# Mutating a minibinder against a Pedobacter lipocalin-like protein

The target is a lipocalin-like domain-containing protein from Pedobacter.

Target sequence: MKKTLLIIFVAIGIHAQAQNKSLDQKLIGKWKAISKIEIEKTNGEVSETEKELYKAGEKSYEFTKKNTVIISQGYGKHKEELPAFSQANKLFLGKDNKNKTPYIVSFGQGKVKLLKTETKTKKGKNIVETEEVILIQ

Starting binder: QPVDIEEAAERFRRRYGRLAGRLTRRELERFFRDVLVGPIPESAFRRARRRFSRPSLRLFRRFLREEYGIAL

The predicted pose of the binder on its target:
Amino acid sequence: MKKTLLIIFVAIGIHAQAQNKSLDQKLIGKWKAISKIEIEKTNGEVSETEKELYKAGEKSYEFTKKNTVIISQGYGKHKEELPAFSQANKLFLGKDNKNKTPYIVSFGQGKVKLLKTETKTKKGKNIVETEEVILIQ
Amino acid sequence: QPVDIEEAAERFRRRYGRLAGRLTRRELERFFRDVLVGPIPESAFRRARRRFSRPSLRLFRRFLREEYGIAL
Repeated sequence: MKKTLLIIFVAIGIHAQAQNKSLDQKLIGKWKAISKIEIEKTNGEVSETEKELYKAGEKSYEFTKKNTVIISQGYGKHKEELPAFSQANKLFLGKDNKNKTPYIVSFGQGKVKLLKTETKTKKGKNIVETEEVILIQ
Repeated sequence: QPVDIEEAAERFRRRYGRLAGRLTRRELERFFRDVLVGPIPESAFRRARRRFSRPSLRLFRRFLREEYGIAL
């Protein structure tokens, strides 16, 4: 009787644990956005490149202990708070993140790199879009 | 002060109309409403990347940064 109840509680606990998503502790805090690089490849060849360089204080990301990110733009004039959670080295941003491509997170020397890659087919061509965001503390 | 979406679209057209290709007033108003009045400018712009050409998106990004301080 008690062992059967323990098995049920363990199963419920495992299910609840899988539903309790959190942010990587290394992301928690405020990060200055340095750059965004967007690359498009068409059939394996680079077809477009876009690069944005941000001025000091222009844009920031604050990952909170409440599993959100506050994206500040325009030197603080515009702030948005989005749900955010981590799973291994993946970062999921946004309200309906179930069907969204995550960022791959890399840490090094006071920097964070957020890398997103999406693939689509358009007019019979293979399009690969890459977005890289560099953050510093 | 409320954001005037119709003025934003008109100002964009005056500044970039020859460079932006064929963008209708309705498309511009919808885009600026989504980014300037909508809930999440980053998400709205990401959705716009599915609907607009890269040259048009460059002009949107430039205009938003210059006029509204939104750096996407």

All structures and binding effects described here are predicted by computation rather than measured.

## I40W and R65F

This candidate is predicted to bind far more weakly than its parent, the starting binder. Binder Ile40 lies against target Glu80 and Leu82, while binder Arg65 forms salt bridges with target Glu52 and Glu58. Phenylalanine cannot pair with those charges and tryptophan adds bulk, but with no reliable pose, the blame cannot be divided.

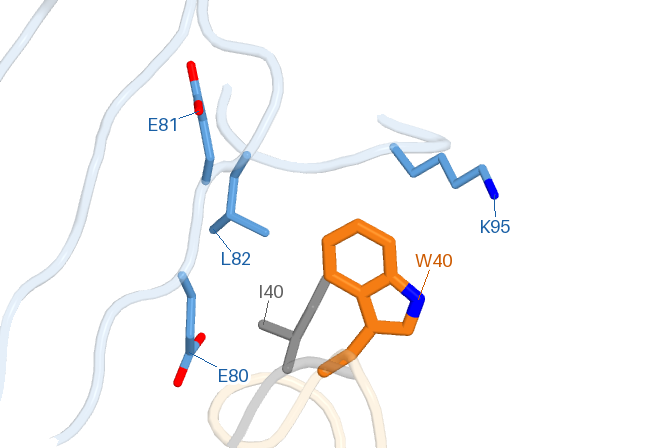
I40W overlaid on the parent's pose near target Glu80 and Leu82, with the old side chain gray, the new one orange and target residues blue. Each close-up shows one of several predicted models, with close polar atoms joined by dashes; the text counts only contacts that most of the models share.

## E42M

E42M is predicted to weaken binding. Glu42, in the binder's third helix, pairs with target Lys36 and Lys59. The candidate's placement is uncertain, but neutral methionine cannot form these salt bridges, which suggests that the charge matters.

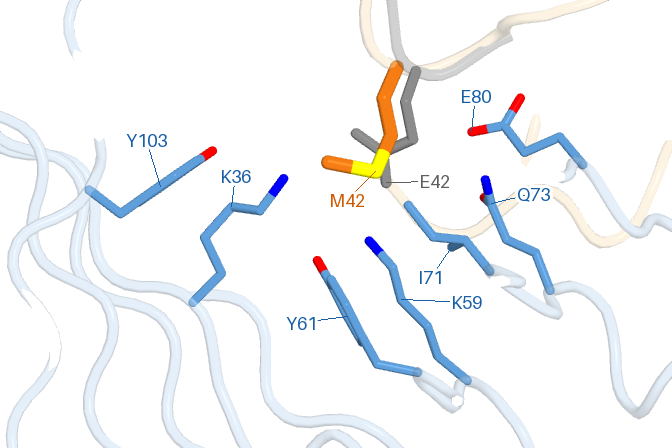
E42M with target Lys36, Lys59 and Gln73.

## E42K and I70Y

Together these mutations are predicted to impair binding. Lysine at binder position 42 would face the target lysines that glutamate attracts, and tyrosine enlarges a loop residue resting on target His78. Repulsion is plausible, though no dependable pose confirms it.

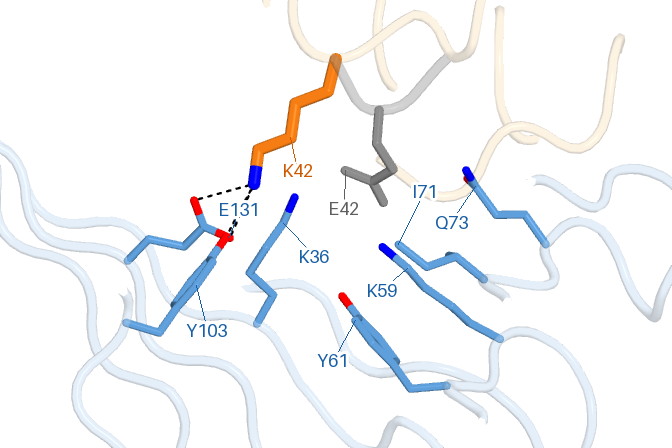
E42K beside target Lys36 and Lys59.

## E42A and R61I

The pair is predicted to be very harmful, and the complex cannot be modelled with confidence. Alanine gives up the salt bridges of binder Glu42, and isoleucine gives up those from binder Arg61 to target Glu38 and Glu52. Either loss could contribute.

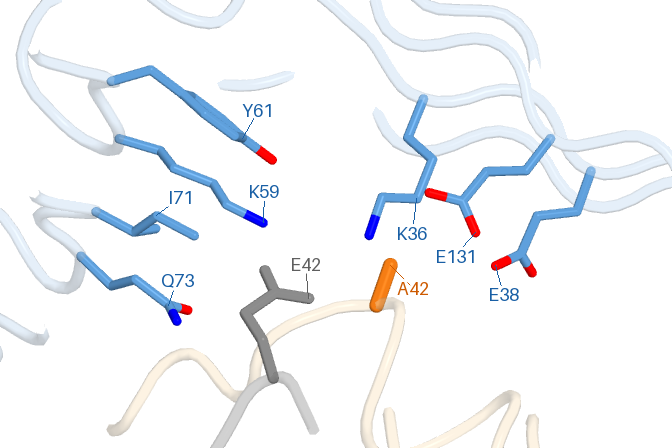
E42A overlaid on the parent's pose near target Lys36 and Lys59.

## P41L and L72F

This combination is predicted to be harmless, with no clear gain, so the parent stays. Binder Leu41 makes a backbone hydrogen bond to target Glu80, which proline only grazes. At the binder's C-terminus, Phe72 trades backbone bonds to target Lys36 and Lys59 for one to Tyr54. Binder Ile40 also loses target Glu80, and binder Arg49 loses target Glu131, so gains and losses may cancel.

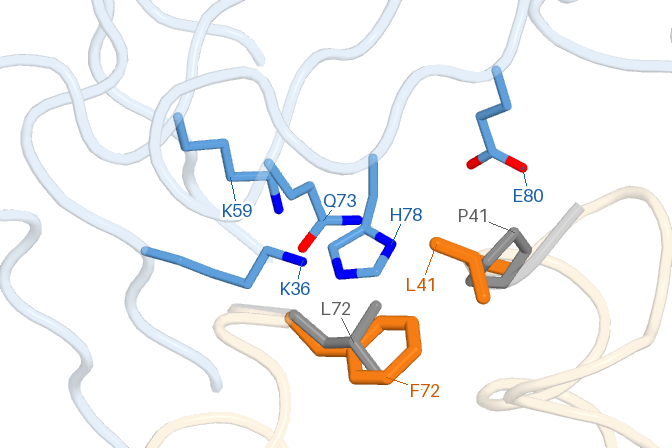
P41L and L72F with target Lys36, Lys59 and Glu80.

## R54H

Histidine here is predicted to diminish binding. Arg54, in the binder's fourth helix, lies against target Glu48 in an acidic patch. No trustworthy pose emerges, but a shorter, mostly neutral side chain probably suits that patch less well.

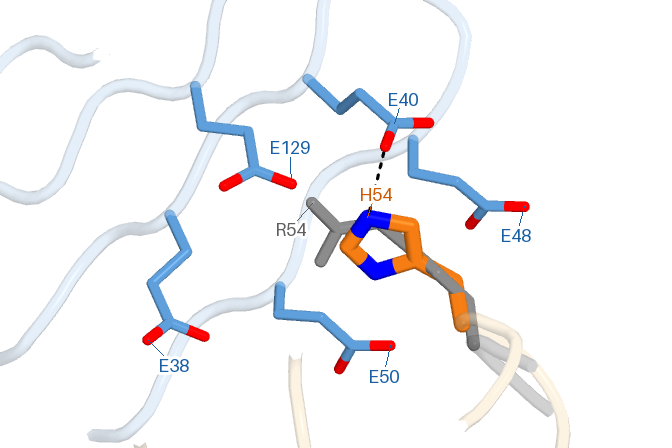
R54H among target Glu38, Glu40, Glu48 and Glu129.

## L28I and I40K

These mutations are predicted to strengthen binding, and the candidate becomes the parent. Binder position 28 has no lasting target contact either way. Binder Lys40 leaves target Leu82 but stays against Glu80, where a positive charge may be welcome. Binder Ser43 gains hydrogen bonds to that glutamate, although binder Glu42 loses target Lys36. Neither mutation can be credited alone.

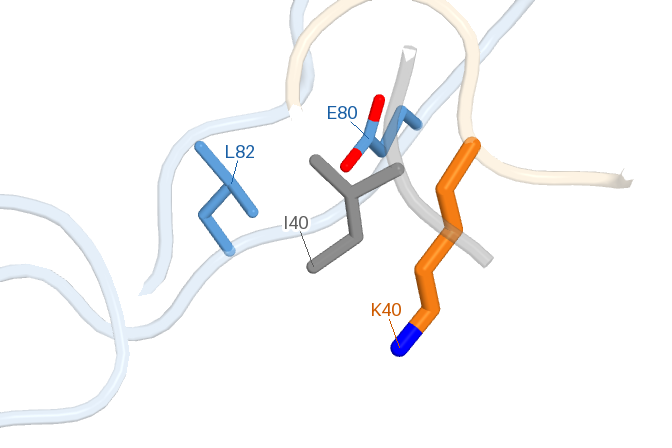
I40K next to target Glu80 and Leu82.

## S43T and R54V

Binding is predicted to weaken sharply. In the new parent, binder Ser43 hydrogen-bonds to target Glu80, and binder Arg54 forms salt bridges with target Glu38, Glu40 and Glu129. Valine offers no charge, and both replacements are beta-branched, which helices tend to disfavor. Without a reliable pose, these explanations remain inferences.

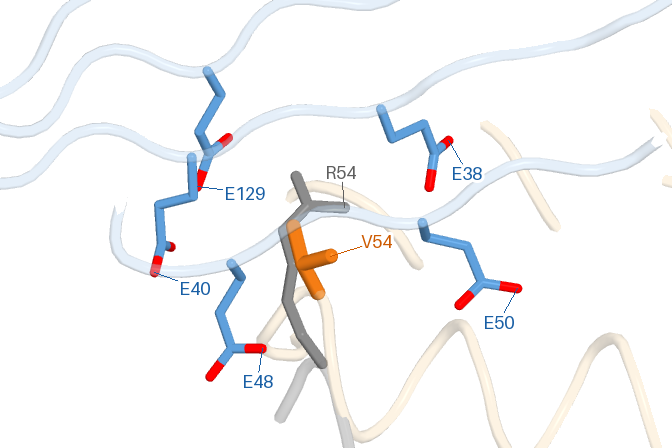
R54V with target Glu38, Glu40 and Glu129.

## K40D and R65N

This candidate is predicted to bind much more weakly, and its position on the target is unresolved. Binder Asp40 would bring negative charge toward target Glu80. Asparagine is short and neutral, so it cannot reproduce the salt bridges from binder Arg65 to target Glu52 and Glu58.

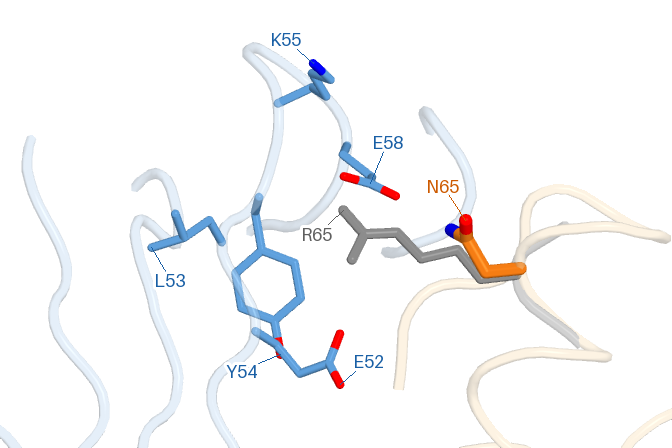
R65N overlaid on the parent's pose near target Glu52, Leu53 and Glu58.

## R61K

Although it keeps the charge, R61K is predicted to impair binding. Binder Arg61 pairs with target Glu38, Glu50 and Glu52. Lysine loses Glu52 and settles against Glu50, which binder Arg58 no longer pairs with. Arginine's broad guanidinium group seems better at spanning this cluster.

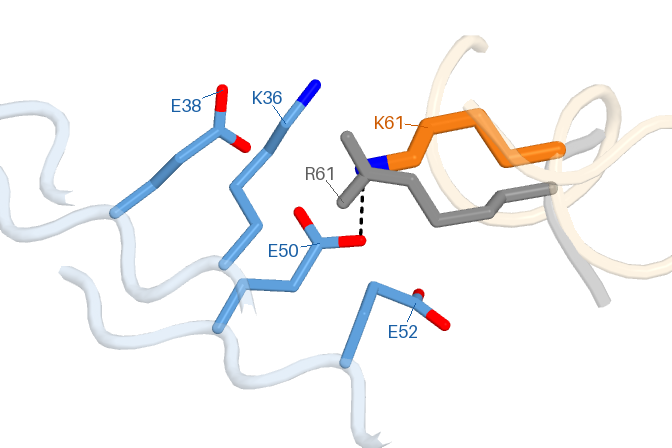
R61K among target Glu38, Glu50 and Glu52.

## R54Y and R61D

The double mutation is predicted to diminish binding greatly, and it yields no dependable pose. Both binder arginines face target glutamates, including Glu38. Tyrosine removes a positive charge and aspartate reverses another, probably turning attraction into repulsion.

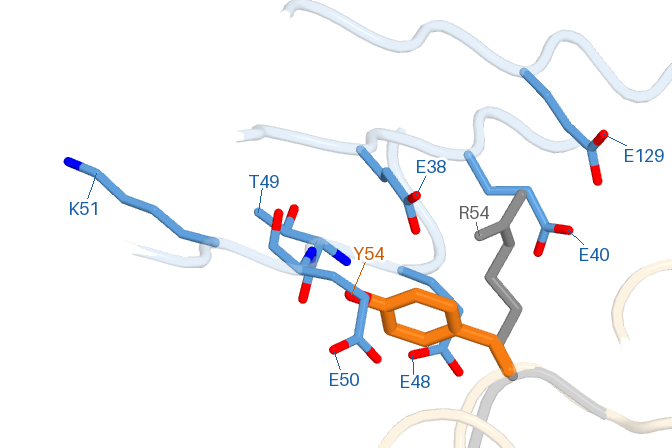
R54Y overlaid on the parent's pose near target Glu38, Glu40 and Glu129.

## R49K and L59A

These mutations are predicted to boost binding, and both are carried forward. Binder Lys49 keeps arginine's salt bridges to target Glu38 and Glu131, while its nearby like charge changes from target Lys116 to Lys36. Binder position 59 has no steady contact before or after. The contacts do not explain the gain.

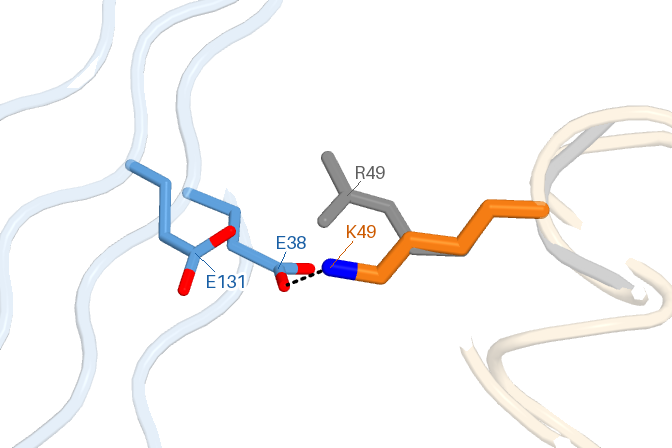
R49K with target Glu38 and Glu131.

## R46V and A71L

This pair is predicted to be very harmful. Binder Arg46 only brushes target Leu93 and Tyr103, and valine makes no lasting contact. Binder Leu71 keeps alanine's contacts and adds packing against target Lys59, but binder Arg54 loses its salt bridge to target Glu38. The larger leucine may shift the binder, though these changes hardly account for so large an effect.

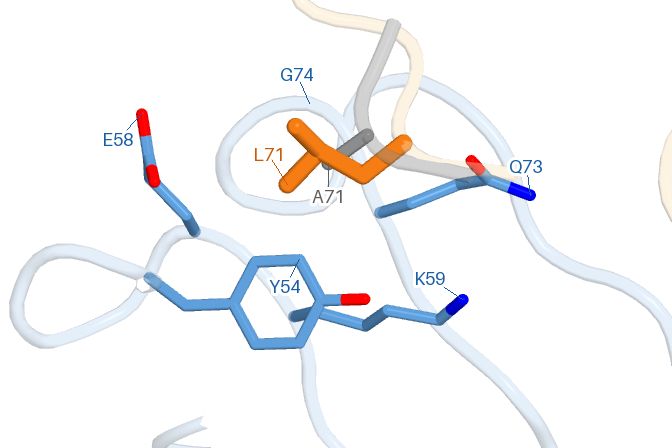
A71L with target Tyr54, Glu58, Lys59 and Gln73.

## K40E and K49R

The candidate is predicted to bind more weakly. Binder Glu40 gains a salt bridge to target Lys95 and packing against Leu82, but sits close to the like charge of Glu80. The restored binder Arg49 still pairs with target Glu38 and Glu131, and binder Glu42 regains target Lys36. Repulsion from Glu80 may outweigh the added contacts, or the return to arginine may be costly.

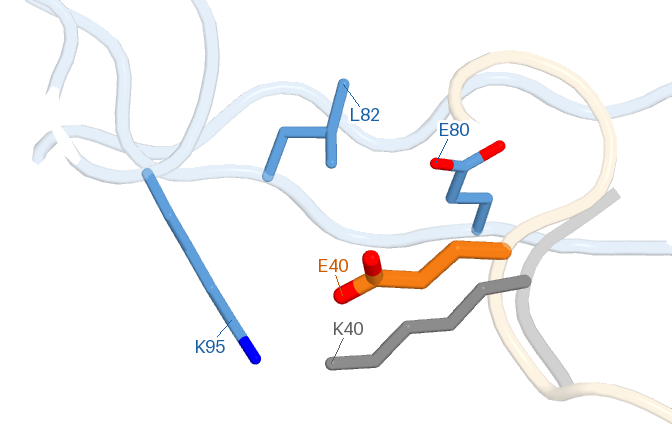
K40E near target Glu80, Leu82 and Lys95.

## P39G

Glycine here is predicted to improve binding, making this candidate the parent. Like proline, it only skims target Lys79 and Glu80. Farther away, binder Tyr68 recovers a backbone hydrogen bond to target His78. A more flexible loop may let the binder settle better.

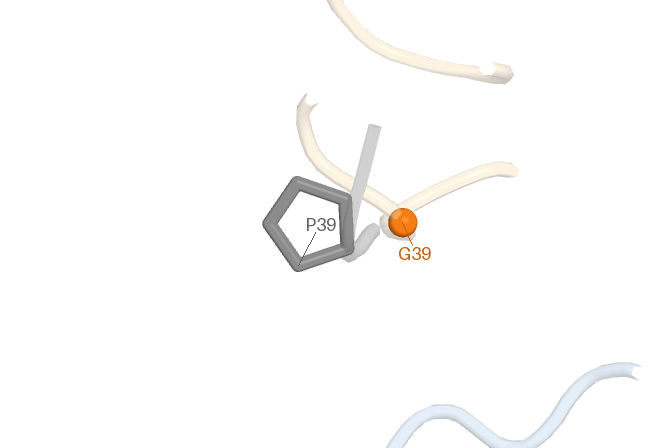
P39G, with no target residue close enough to draw.

## L19E

L19E is predicted to leave binding about the same and is not kept. Position 19, in the binder's first helix, makes no steady target contact as either residue, which fits the lack of effect.

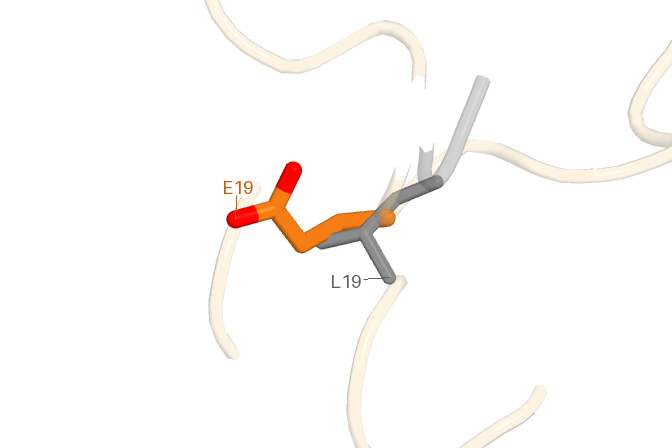
L19E, with no target residue within drawing range.

## E42L and R50V

Together these are predicted to weaken binding severely, leaving no credible pose. Binder Glu42 now pairs with target Lys59, lies against Ile71 and hydrogen-bonds to Gln73, and leucine's side chain cannot supply the polar interactions. Binder Arg50 only grazes target Asn99, but valine there may add to the damage.

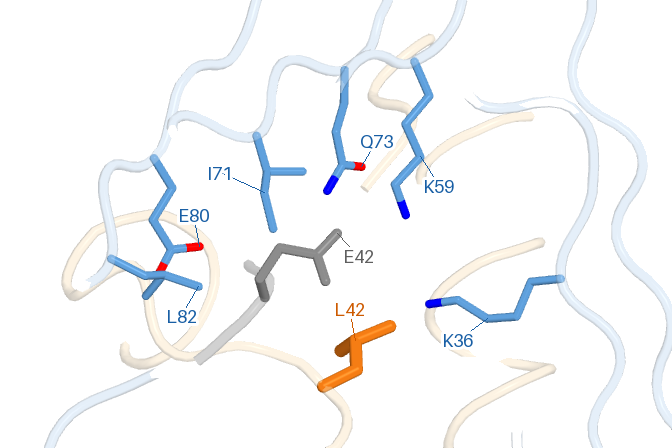
E42L overlaid on the parent's pose near target Lys59, Ile71 and Gln73.

## L72A

Shortening the binder's last residue is predicted to diminish binding, so the parent stays. Leu72 makes backbone hydrogen bonds to target Lys36, Tyr54 and Lys59. Alanine keeps Tyr54 and gains Gln73 but loses both lysines, and binder Tyr68 loses target His78. Since phenylalanine also loses the lysines in a candidate with unchanged predicted binding, a bulky side chain may matter more, perhaps by positioning the tail.

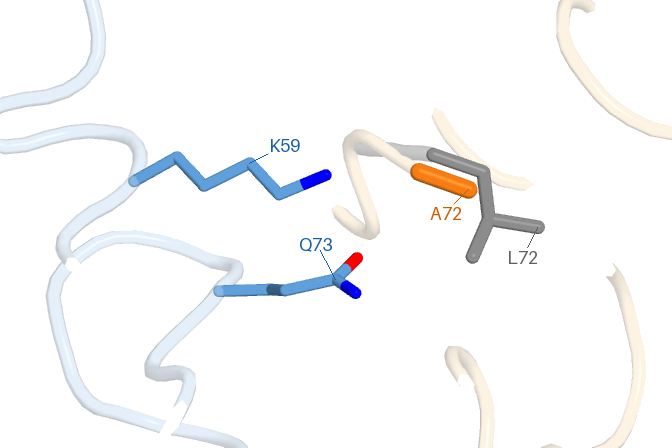
L72A near target Lys59 and Gln73.

## The final design

The best design carries L28I, P39G, I40K, R49K and L59A. It is predicted to bind far more tightly than the starting binder, with a confidently modelled interface.

Final binder: QPVDIEEAAERFRRRYGRLAGRLTRREIERFFRDVLVGGKPESAFRRAKRRFSRPSLRAFRRFLREEYGIAL

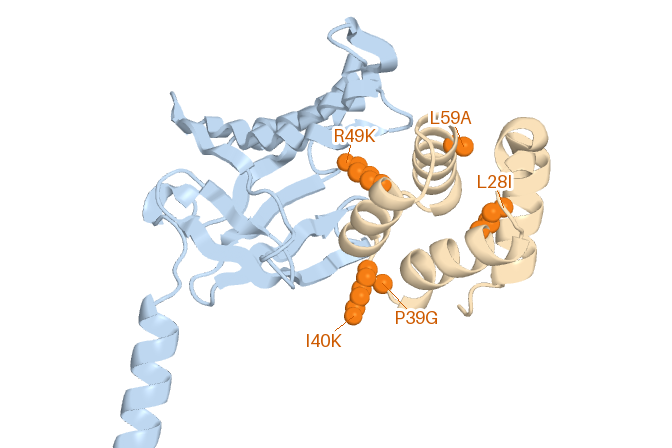
The final complex, with the target pale blue, the binder pale orange and the mutated side chains as orange spheres.

## What this target wants

The predictions favor long, positive side chains facing the target's glutamate-rich strands. Binder Lys49 meets target Glu38 and Glu131, while binder Arg54, Arg58, Arg61 and Arg65 cover target Glu38, Glu40, Glu48, Glu50, Glu52, Glu58 and Glu129. At binder position 61, arginine is preferred even to lysine.

Binder position 42 favors the opposite charge, a glutamate facing target Lys59 and Gln73. Around target Glu80, the best design uses binder Lys40 and a hydrogen-bonding Ser43, with flexible Gly39 just before them. Binder residues 68 to 72 attach largely through backbone hydrogen bonds, with a small Ala71 and a bulkier Leu72.

The predictions argue against removing these charges or trimming the terminal leucine. More tentatively, since the evidence comes from paired mutations, they disfavor an acid at binder position 40 and added bulk at 71.